An Antibody Fv Against a Bacterial Zn-Ribbon OB-Fold Protein

The surface covered by this antibody Fv had two parts: a helical, partly hydrophobic patch near the target's N-terminus, and a group of loops rich in charged residues. The target was a bacterial Zn-ribbon domain-containing OB-fold protein. Nothing here was measured; every structure and outcome was computed.

Target sequence: MNNAHALAGDPYVAAFPENLPFWEAAARGRLLLPRCADCGQAHWHPRAHCPYCRSEAVRWEEASGRGTIHACTVIRRPDSHCVLAYVQVEEGPLMMTNIIDAAPEDLHIGMAVRCDFRATAEGRHAPVFRPA

Starting design: VH: EVQLQESGPSLVKPSQTLSLTCSVTGDSESSGDWSWIRKFPGNKLEYMGYITESGNAFYHPSLKSRISITRDTSKNQHYLQLSSVTTEDTATYYCANGSLEYWGEGTLVTVSA VL: DIVLTQSPATLSVTPGDSVSLSCRASQSIDYNLHWYQQKSHESPRLLIKYALFRASGIPSRFSGSGSGTDFTLSINSVETEDFGMYFCQQSYERLKTFGGGTKLEIK

The predicted pose of the binder on its target:
Amino acid sequence: MNNAHALAGDPYVAAFPENLPFWEAAARGRLLLPRCADCGQAHWHPRAHCPYCRSEAVRWEEASGRGTIHACTVIRRPDSHCVLAYVQVEEGPLMMTNIIDAAPEDLHIGMAVRCDFRATAEGRHAPVFRPA
Amino acid sequence: EVQLQESGPSLVKPSQTLSLTCSVTGDSESSGDWSWIRKFPGNKLEYMGYITESGNAFYHPSLKSRISITRDTSKNQHYLQLSSVTTEDTATYYCANGSLEYWGEGTLVTVSA
Amino acid sequence: DIVLTQSPATLSVTPGDSVSLSCRASQSIDYNLHWYQQKSHESPRLLIKYALFRASGIPSRFSGSGSGTDFTLSINSVETEDFGMYFCQQSYERLKTFGGGTKLEIK
């Protein structure tokens, strides 16, 4: 059974079957974004309907993975930190995500970042961003 | 759950305009696209087009010069008009949602002199 | 237009048999292939969405496989209520298209 069949068995993926291509691509380090064929806009979070014109004509498109920090918040812990951010990707959308591999003092609005992926405990791969 | 019901005349003369109404009940007002599909004698299915909630329509290229799909959100209805019909337009007409998960019961329309 | 070619056109089986129905697309459509059942005097019923996922309420004897251009609907141990027409449908383009259908009939 191939990787798509394993993902189809994951209840989280099965709840939103239109997103199977996203998870399959993420497992290979590729970022996909949904783009509406009717209004031409890409969006995030992935949905079967375009949030701007409500069309169901949404198709997956591979994204560059490049973006800039639009906003961020640093959550500090005694011996670590977590960065929550909105990243403006080249394709248009803002993605709420995490910044990894950066010291908090090095972060700034407009900083160039690049998409990477982090495995979840369930075996999916979630997009994160790192300094470019 | 969404329920759809087609209504309109079952007999239309050649050269006239075929007009059908789809009435939608249930959780329908935010669903996006609403579609029309027809099934010809011989079991051939043809997707005719859709209309979005914002009123944008897409039509099958072969029908574009004579098809109109419109909607009335206040009545939870959407409409099909097909002008200049011929006997080749004889089919069972279905309305459906955009993902074609929910279908109406279908209505047979015969085009005959 | 994306052409979907279904085979065989007719499949005659005895209840209890396991069967596979084929749908081939004229170009890659990734996973954008859906399967429907239509019995006499009924509307189409969605069975499988996005090639692999059973729709709500569909018995587990139905399963889908494939991607790209080659897709299969499998029915494990056919029951008497399964006889009827089966259609595939693509959603890769705004112009959705259907296959010509496979008739599943009792032998």
């Amino acid at each position: 059974m191939n990787n798509a069949h394993a993902l189809a068995g994951d209840p989280y993926v099965a709840a939103f079957p239109e997103n199977l291509p996203f998870w399959e691509a993420a497992a290979r380090g590729r970022l996909l974004l949904p783009r509406c064929a009717d209004c031409g806009q890409a969006h995030w979070h992935p949905r079967a309907h375009c949030p701007y014109c409500r069309s169901e004509a949404v198709r997956w498109e591979e994204a560059s993975g490049r973006g800039t920090i639009h906003a961020c918040t640093v959550i500090r812990r005694p011996d670590s930190h977590c960065v929550l951010a909105y990243v403006q990707v080249e394709e248009g959308p803002l993605m709420m995500t995490n910044i990894i591999d950066a010291a908090p003092e090095d972060l700034h609005i407009g900083m160039a970042v690049r998409c990477d992926f982090r495995a979840t405990a369930e075996g999916r791969h979630a997009p994160v961003f790192r300094p470019a | 759950e969404v329920q759809l019901q087609e209504s309109g005349p079952s007999l239309v003369k050649p050269s006239q305009t075929l007009s059908l109404t789809c009435s939608v009940t249930g959780d329908s007002e935010s669903s996006g696209d609403w579609s029309w599909i027809r099934k010809f004698p011989g079991n051939k299915l043809e997707y005719m087009g859709y209309i979005t909630e914002s009123g944008n329509a897409f039509y099958h290229p072969s029908l574009k010069s004579r098809i109109s799909i419109t909607r009335d959100t206040s009545k939870n209805q959407h409409y099909l008009q097909l002008s200049s019909v011929t006997t080749e337009d004889t089919a069972t007409y279905y309305c459906a949602n955009g993902s074609l998960e929910y279908w109406g019961e279908g209505t047979l329309v015969t085009v005959s002199a | 237009d994306i052409v979907l070619t279904q085979s065989p056109a007719t499949l005659s089986v005895t209840p209890g048999d396991s069967v596979s129905l084929s749908c081939r697309a004229s170009q890659s459509i990734d996973y954008n292939l859906h399967w429907y059942q239509q019995k006499s005097h009924e509307s189409p019923r969605l069975l499988i969405k996005y090639a692999l996922f059973r729709a709500s309420g569909i018995p587990s004897r139905f399963s889908g496989s494939g991607s790209g251009t080659d897709f299969t609907l499998s029915i494990n141990s056919v029951e008497t209520e399964d006889f009827g027409m089966y259609f595939c449908q693509q959603s890769y383009e705004r112009l959705k298209t259907f296959g010509g259908g496979t008739k599943l009939e009792i032998k």

Binder residues are marked VH or VL and numbered sequentially along each chain; unmarked residues belong to the target. Each variant was built on the running best, initially the starting design.

The first variant carried VH Ser31→Pro, in CDR-H1, where the serine grazed Glu56. Of the two designs, neither was predicted to bind better, and the serine stayed. The proline lay against Arg54, apparently trading one peripheral contact for another.

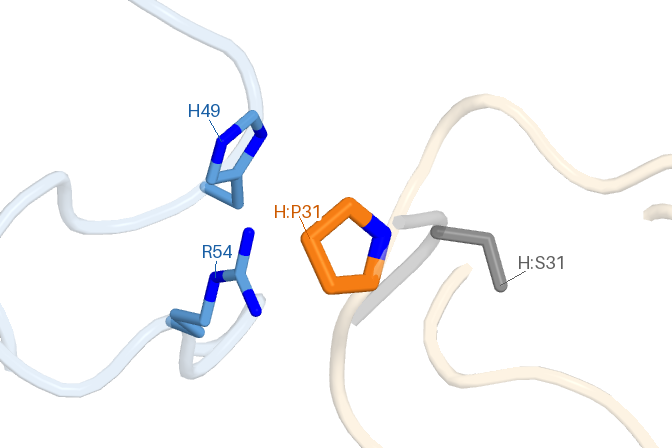
VH Ser31→Pro near target His49 and Arg54, with the old side chain gray, the new one orange and the target blue. In every panel, a dashed line is a polar contact in that particular model; some don't hold up in repeat predictions, and the text doesn't count them.

VH Tyr50→Phe/VL Phe53→Val altered a CDR-H2 tyrosine that hydrogen-bonded to Asp38 and a CDR-L2 ring resting on Ala8, Ala14, Pro17 and Leu20. Predicted binding deteriorated, and the pair was dropped. The variant could not be placed reliably on the target. Losing the hydroxyl, shrinking the hydrophobic side chain, or both could have been responsible.

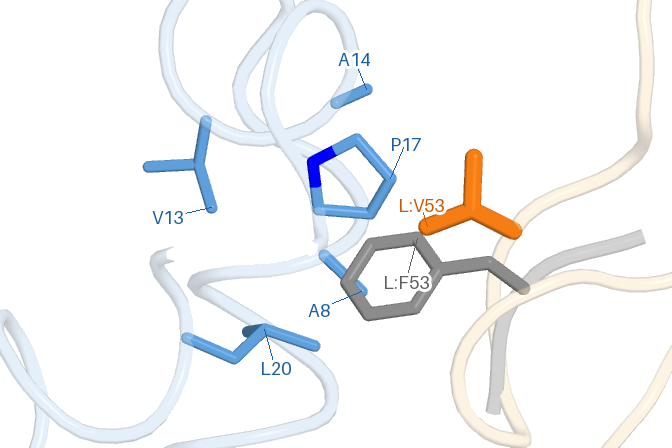
VL Phe53→Val with target Ala8, Val13, Ala14, Pro17 and Leu20.

In VH Ser31→Arg/VL Arg94→Trp, the serine near Glu56 was replaced along with a CDR-L3 arginine that touched Ala37 and Ala57 and formed a salt bridge with Asp38. This produced far weaker predicted binding and was discarded. No dependable model of the complex emerged. Tryptophan cannot make the salt bridge, a plausible cause, although neither substitution was tested alone.

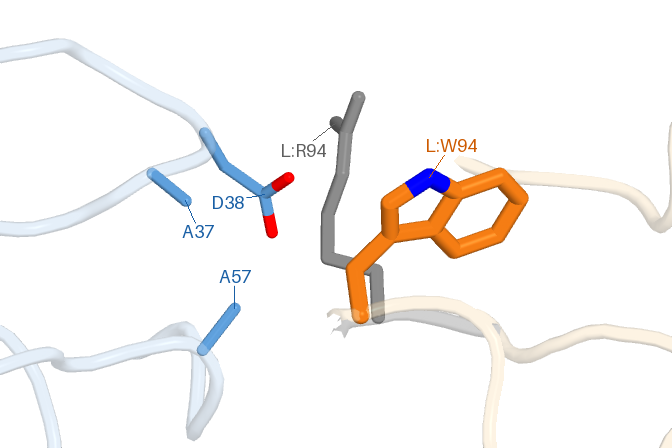
VL Arg94→Trp, laid onto the earlier design's pose, with target Ala37, Asp38 and Ala57.

VH Asp33→Ser changed a CDR-H1 residue that lay against Ser55 and Glu56, hydrogen-bonding to the glutamate's backbone while sitting close to its negative charge. The variant was expected to bind more tightly and became the running best. Serine only brushed Arg54 and Glu56, while VH Ser54 gained contact with Cys53 and VL Leu52 left Ala4. Relief of charge repulsion probably outweighed the lost hydrogen bond.

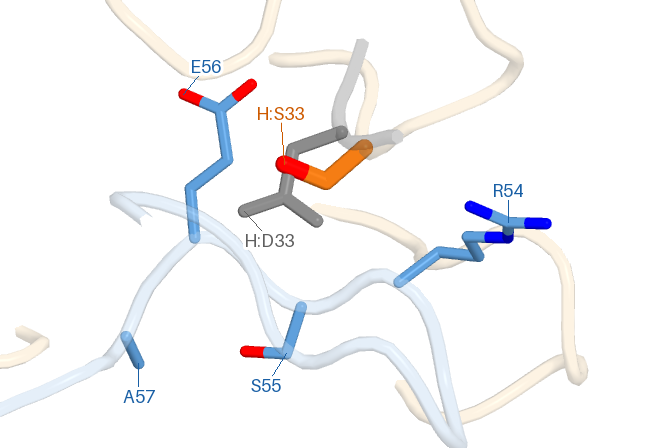
VH Asp33→Ser with target Arg54, Ser55, Glu56 and Ala57.

VH Ser54→Trp enlarged the CDR-H2 residue now touching Cys53. Neither design emerged as the better predicted binder, so the serine remained. The indole lay on Arg54 and VL Leu52 regained Ala4, but VH Thr52 lost Ser55 and VL Arg94 lost Ala37. Gains and losses may have cancelled.

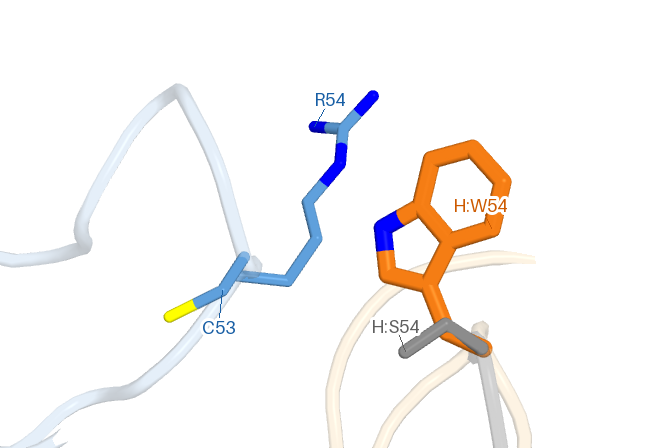
VH Ser54→Trp with target Cys53 and Arg54, the old binder laid onto the new pose.

VH Gly32→Met/VL Leu52→Ser replaced a CDR-H1 glycine that scarcely reached Arg54 and a CDR-L2 leucine in contact with Leu20. Predicted binding fell steeply, and both substitutions were set aside. The binder's placement became uncertain. Serine would cover the hydrophobic helical surface poorly, but the methionine might also have contributed.

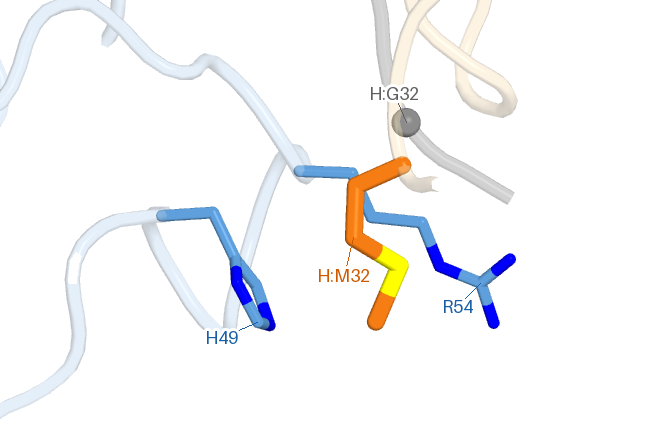
VH Gly32→Met near target His49 and Arg54.

VH Gly32→Ile/VH Glu53→Asp changed the same glycine and shortened a CDR-H2 glutamate that lay along Arg54 in a salt bridge. The result was tighter predicted binding and a new running best. Isoleucine reached His49, and aspartate kept the bridge. Glu56 gained a hydrogen bond from VH Ser33 and a salt bridge from VL Lys96, while losing its bond to the VH Ser99 backbone. VL Leu52 picked up Ala8; VH Thr52 and VH Ser54 left Ser55 and Cys53, respectively. The interface seemed to have resettled, and neither substitution could be credited alone.

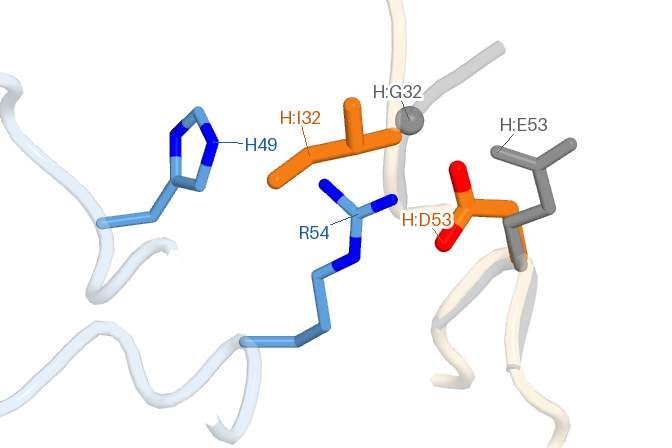
VH Gly32→Ile/VH Glu53→Asp with target His49 and Arg54, the old binder laid onto the new pose.

VL Tyr31→Phe removed the hydroxyl from a CDR-L1 residue that contacted Ala4, Leu20 and Glu24 and hydrogen-bonded to the last. The variant was expected to bind less tightly, and tyrosine was retained. Phenylalanine touched the same residues, pointing to the missing hydrogen bond as the cause.

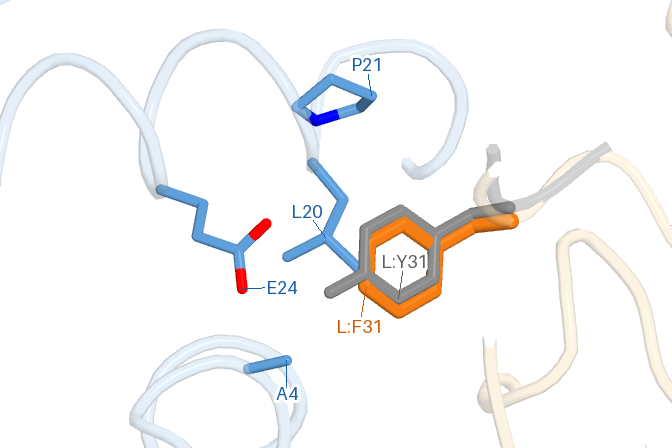
VL Tyr31→Phe with target Ala4, Leu20, Pro21 and Glu24.

VH Ser33→Leu/VL Ala55→Glu replaced the serine bonded to Glu56 and a CDR-L2 alanine without lasting target contact. Of the two designs, the running best was the better predicted binder and stayed. Leucine pressed against Glu56 but could not hydrogen-bond to it, a likely cost. The new glutamate made no stable contact, though its charge could still have mattered.

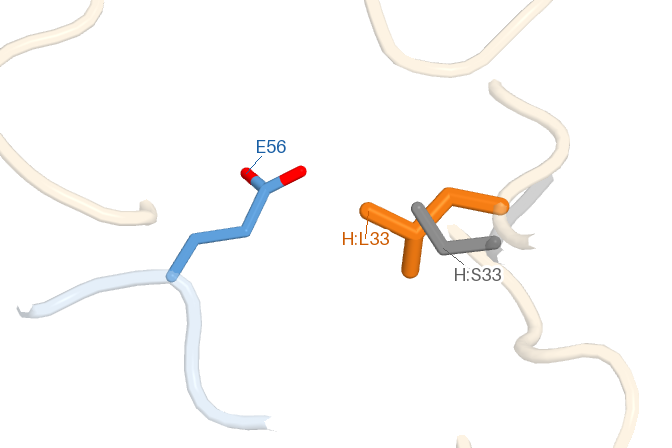
VH Ser33→Leu beside target Glu56.

VH Thr52→Gln/VL Tyr92→Gln changed a CDR-H2 threonine touching Arg54 and a CDR-L3 tyrosine that lay on Arg59 and bonded to it through the binder's backbone. Predicted binding held about level, and the pair was not adopted. VH Gln52 added a hydrogen bond to the Arg54 backbone, but VH Asp53 lost its salt bridge and VL Gln92 hardly reached Arg59. These effects perhaps offset each other.

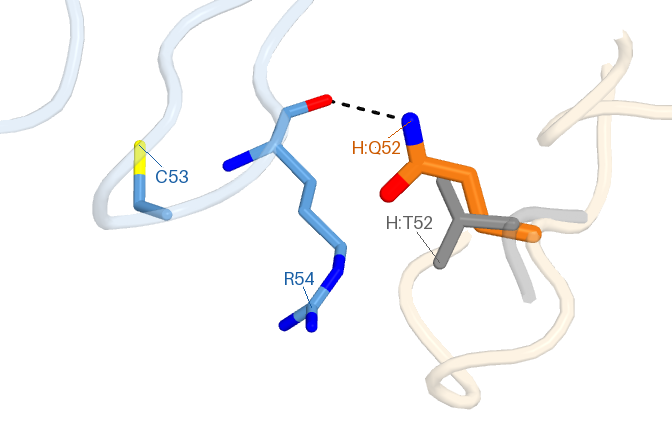
VH Thr52→Gln with target Cys53 and Arg54.

VL Leu52→Gln put an amide in place of the leucine, which now rested on Ala4 and Ala8. It produced much weaker predicted binding and was rejected. Glutamine retained only Ala8. Alanine methyl groups offer an amide no bonding partner, so this site probably needed a nonpolar residue, consistent with the earlier variant containing serine here.

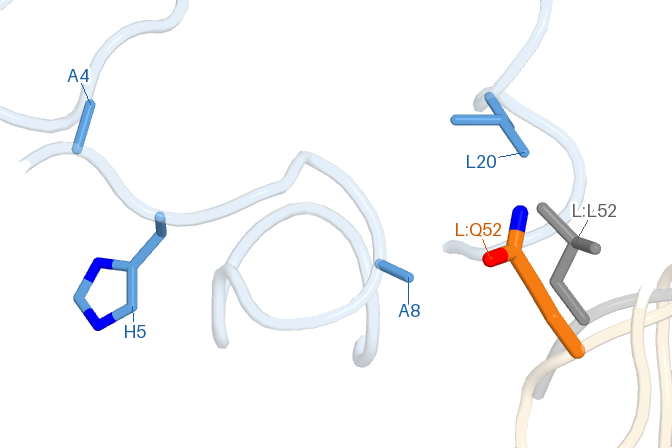
VL Leu52→Gln with target Ala4, His5, Ala8 and Leu20.

VH Ser33→Glu again replaced the hydroxyl bonded to Glu56. With glutamate, the binder was expected to bind less tightly, so serine was kept. The new side chain lay against Glu56, bringing like charges together. Comparison with aspartate and leucine suggested that this position suited a small, neutral hydrogen-bond donor.

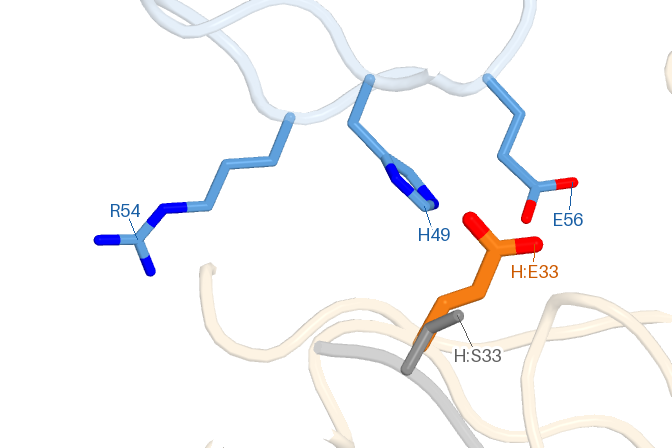
VH Ser33→Glu with target His49, Arg54 and Glu56.

VL Phe53→Asp exchanged the ring covering Ala8, Val13, Ala14, Pro17 and Leu20 for a carboxylate. The running best was by far the better predicted binder and remained in place. The variant found no convincing binding position. Aspartate would both strip away hydrophobic contact and put a charge against nonpolar residues; the earlier valine variant also fitted a need for bulk here.

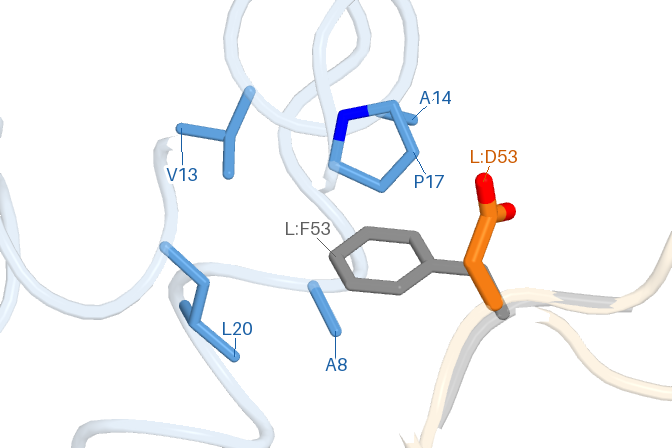
VL Phe53→Asp, laid onto the earlier design's pose, with target Ala8, Val13, Ala14, Pro17 and Leu20.

VL Asn32→Ala trimmed a CDR-L1 residue that had no persistent contact with the target. Predicted binding was essentially unchanged, and asparagine stayed. Alanine made no lasting contact either, so the position appeared to contribute little.

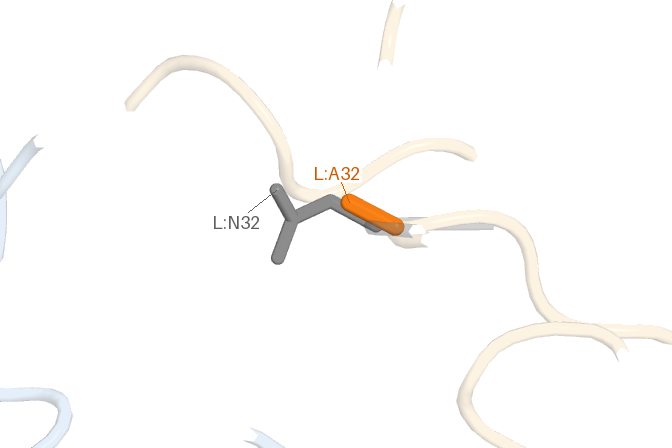
VL Asn32→Ala, with no target residue close enough to draw.

VL Lys49→Tyr altered a framework residue lying against Pro17. This gave weaker predicted binding and was not carried forward. Tyrosine still touched Pro17, but VL Phe53 lost Val13, suggesting that the added ring disturbed its neighbor's fit.

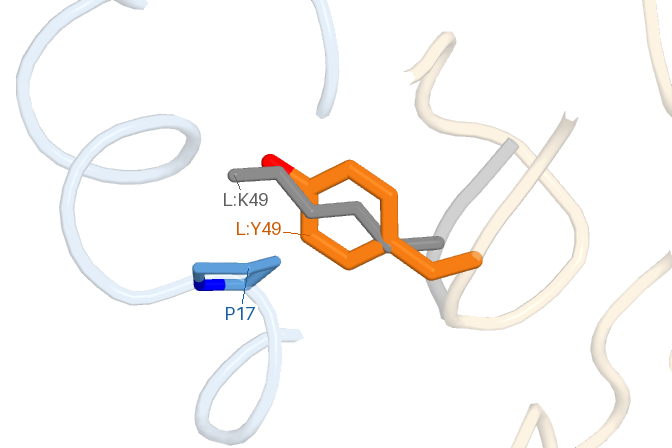
VL Lys49→Tyr beside target Pro17.

VH Ser54→Trp was then tried on the current running best, in which the serine only skimmed Arg54. The variant was expected to bind more tightly and was adopted. The indole now spread across Tyr52, Cys53 and Arg54, having reached only Arg54 before. The intervening VH Gly32→Ile/VH Glu53→Asp pair had probably repositioned the loop, showing how a substitution's value can depend on its neighbors.

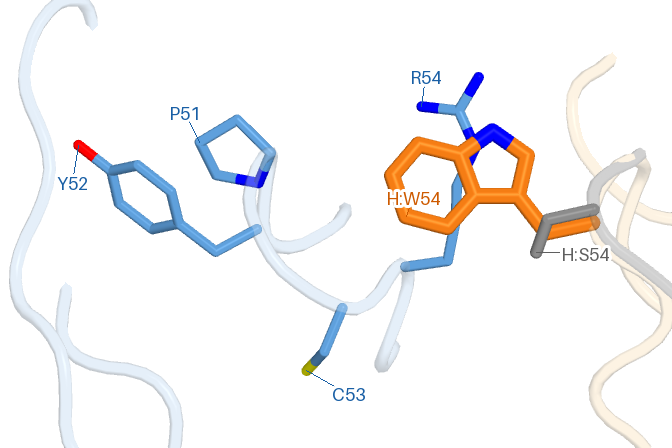
VH Ser54→Trp with target Pro51, Tyr52, Cys53 and Arg54.

That variant was the best overall. It carried VH Gly32→Ile, VH Asp33→Ser, VH Glu53→Asp and VH Ser54→Trp, with VL unchanged. Its interface was modelled with confidence, and it was predicted to bind far better than the starting design.

Final design: VH: EVQLQESGPSLVKPSQTLSLTCSVTGDSESSISWSWIRKFPGNKLEYMGYITDWGNAFYHPSLKSRISITRDTSKNQHYLQLSSVTTEDTATYYCANGSLEYWGEGTLVTVSA VL: DIVLTQSPATLSVTPGDSVSLSCRASQSIDYNLHWYQQKSHESPRLLIKYALFRASGIPSRFSGSGSGTDFTLSINSVETEDFGMYFCQQSYERLKTFGGGTKLEIK

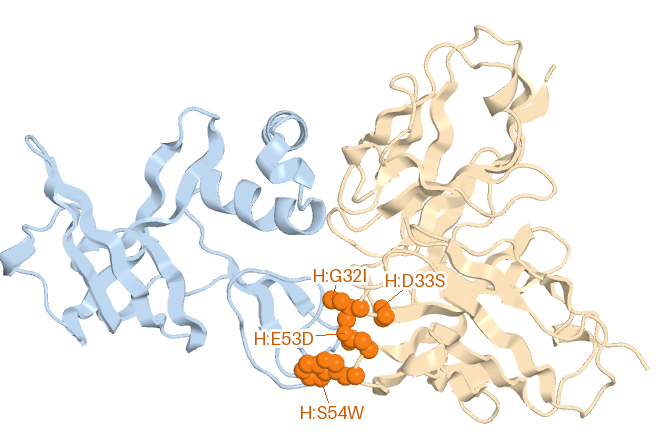
The whole final complex, with the target pale blue, the binder pale orange and the side chains that differ from the start as orange spheres.

On the target's helices, the predictions favored a large nonpolar ring at VL position 53, leucine at VL position 52, and the hydroxyl of VL Tyr31 directed at Glu24. VL Lys49 suited the space beside Pro17 better than tyrosine did.

On the loops, they favored complementary polar groups: VH Ser33 and VL Lys96 at Glu56, VH Asp53 at Arg54, and probably VL Arg94 at Asp38. Around these, the preferred design placed VH Ile32 against His49 and VH Trp54 over Tyr52, Cys53 and Arg54. The clearest things to avoid were an acidic residue beside Glu56 and polar or charged replacements for the hydrophobic residues of CDR-L2.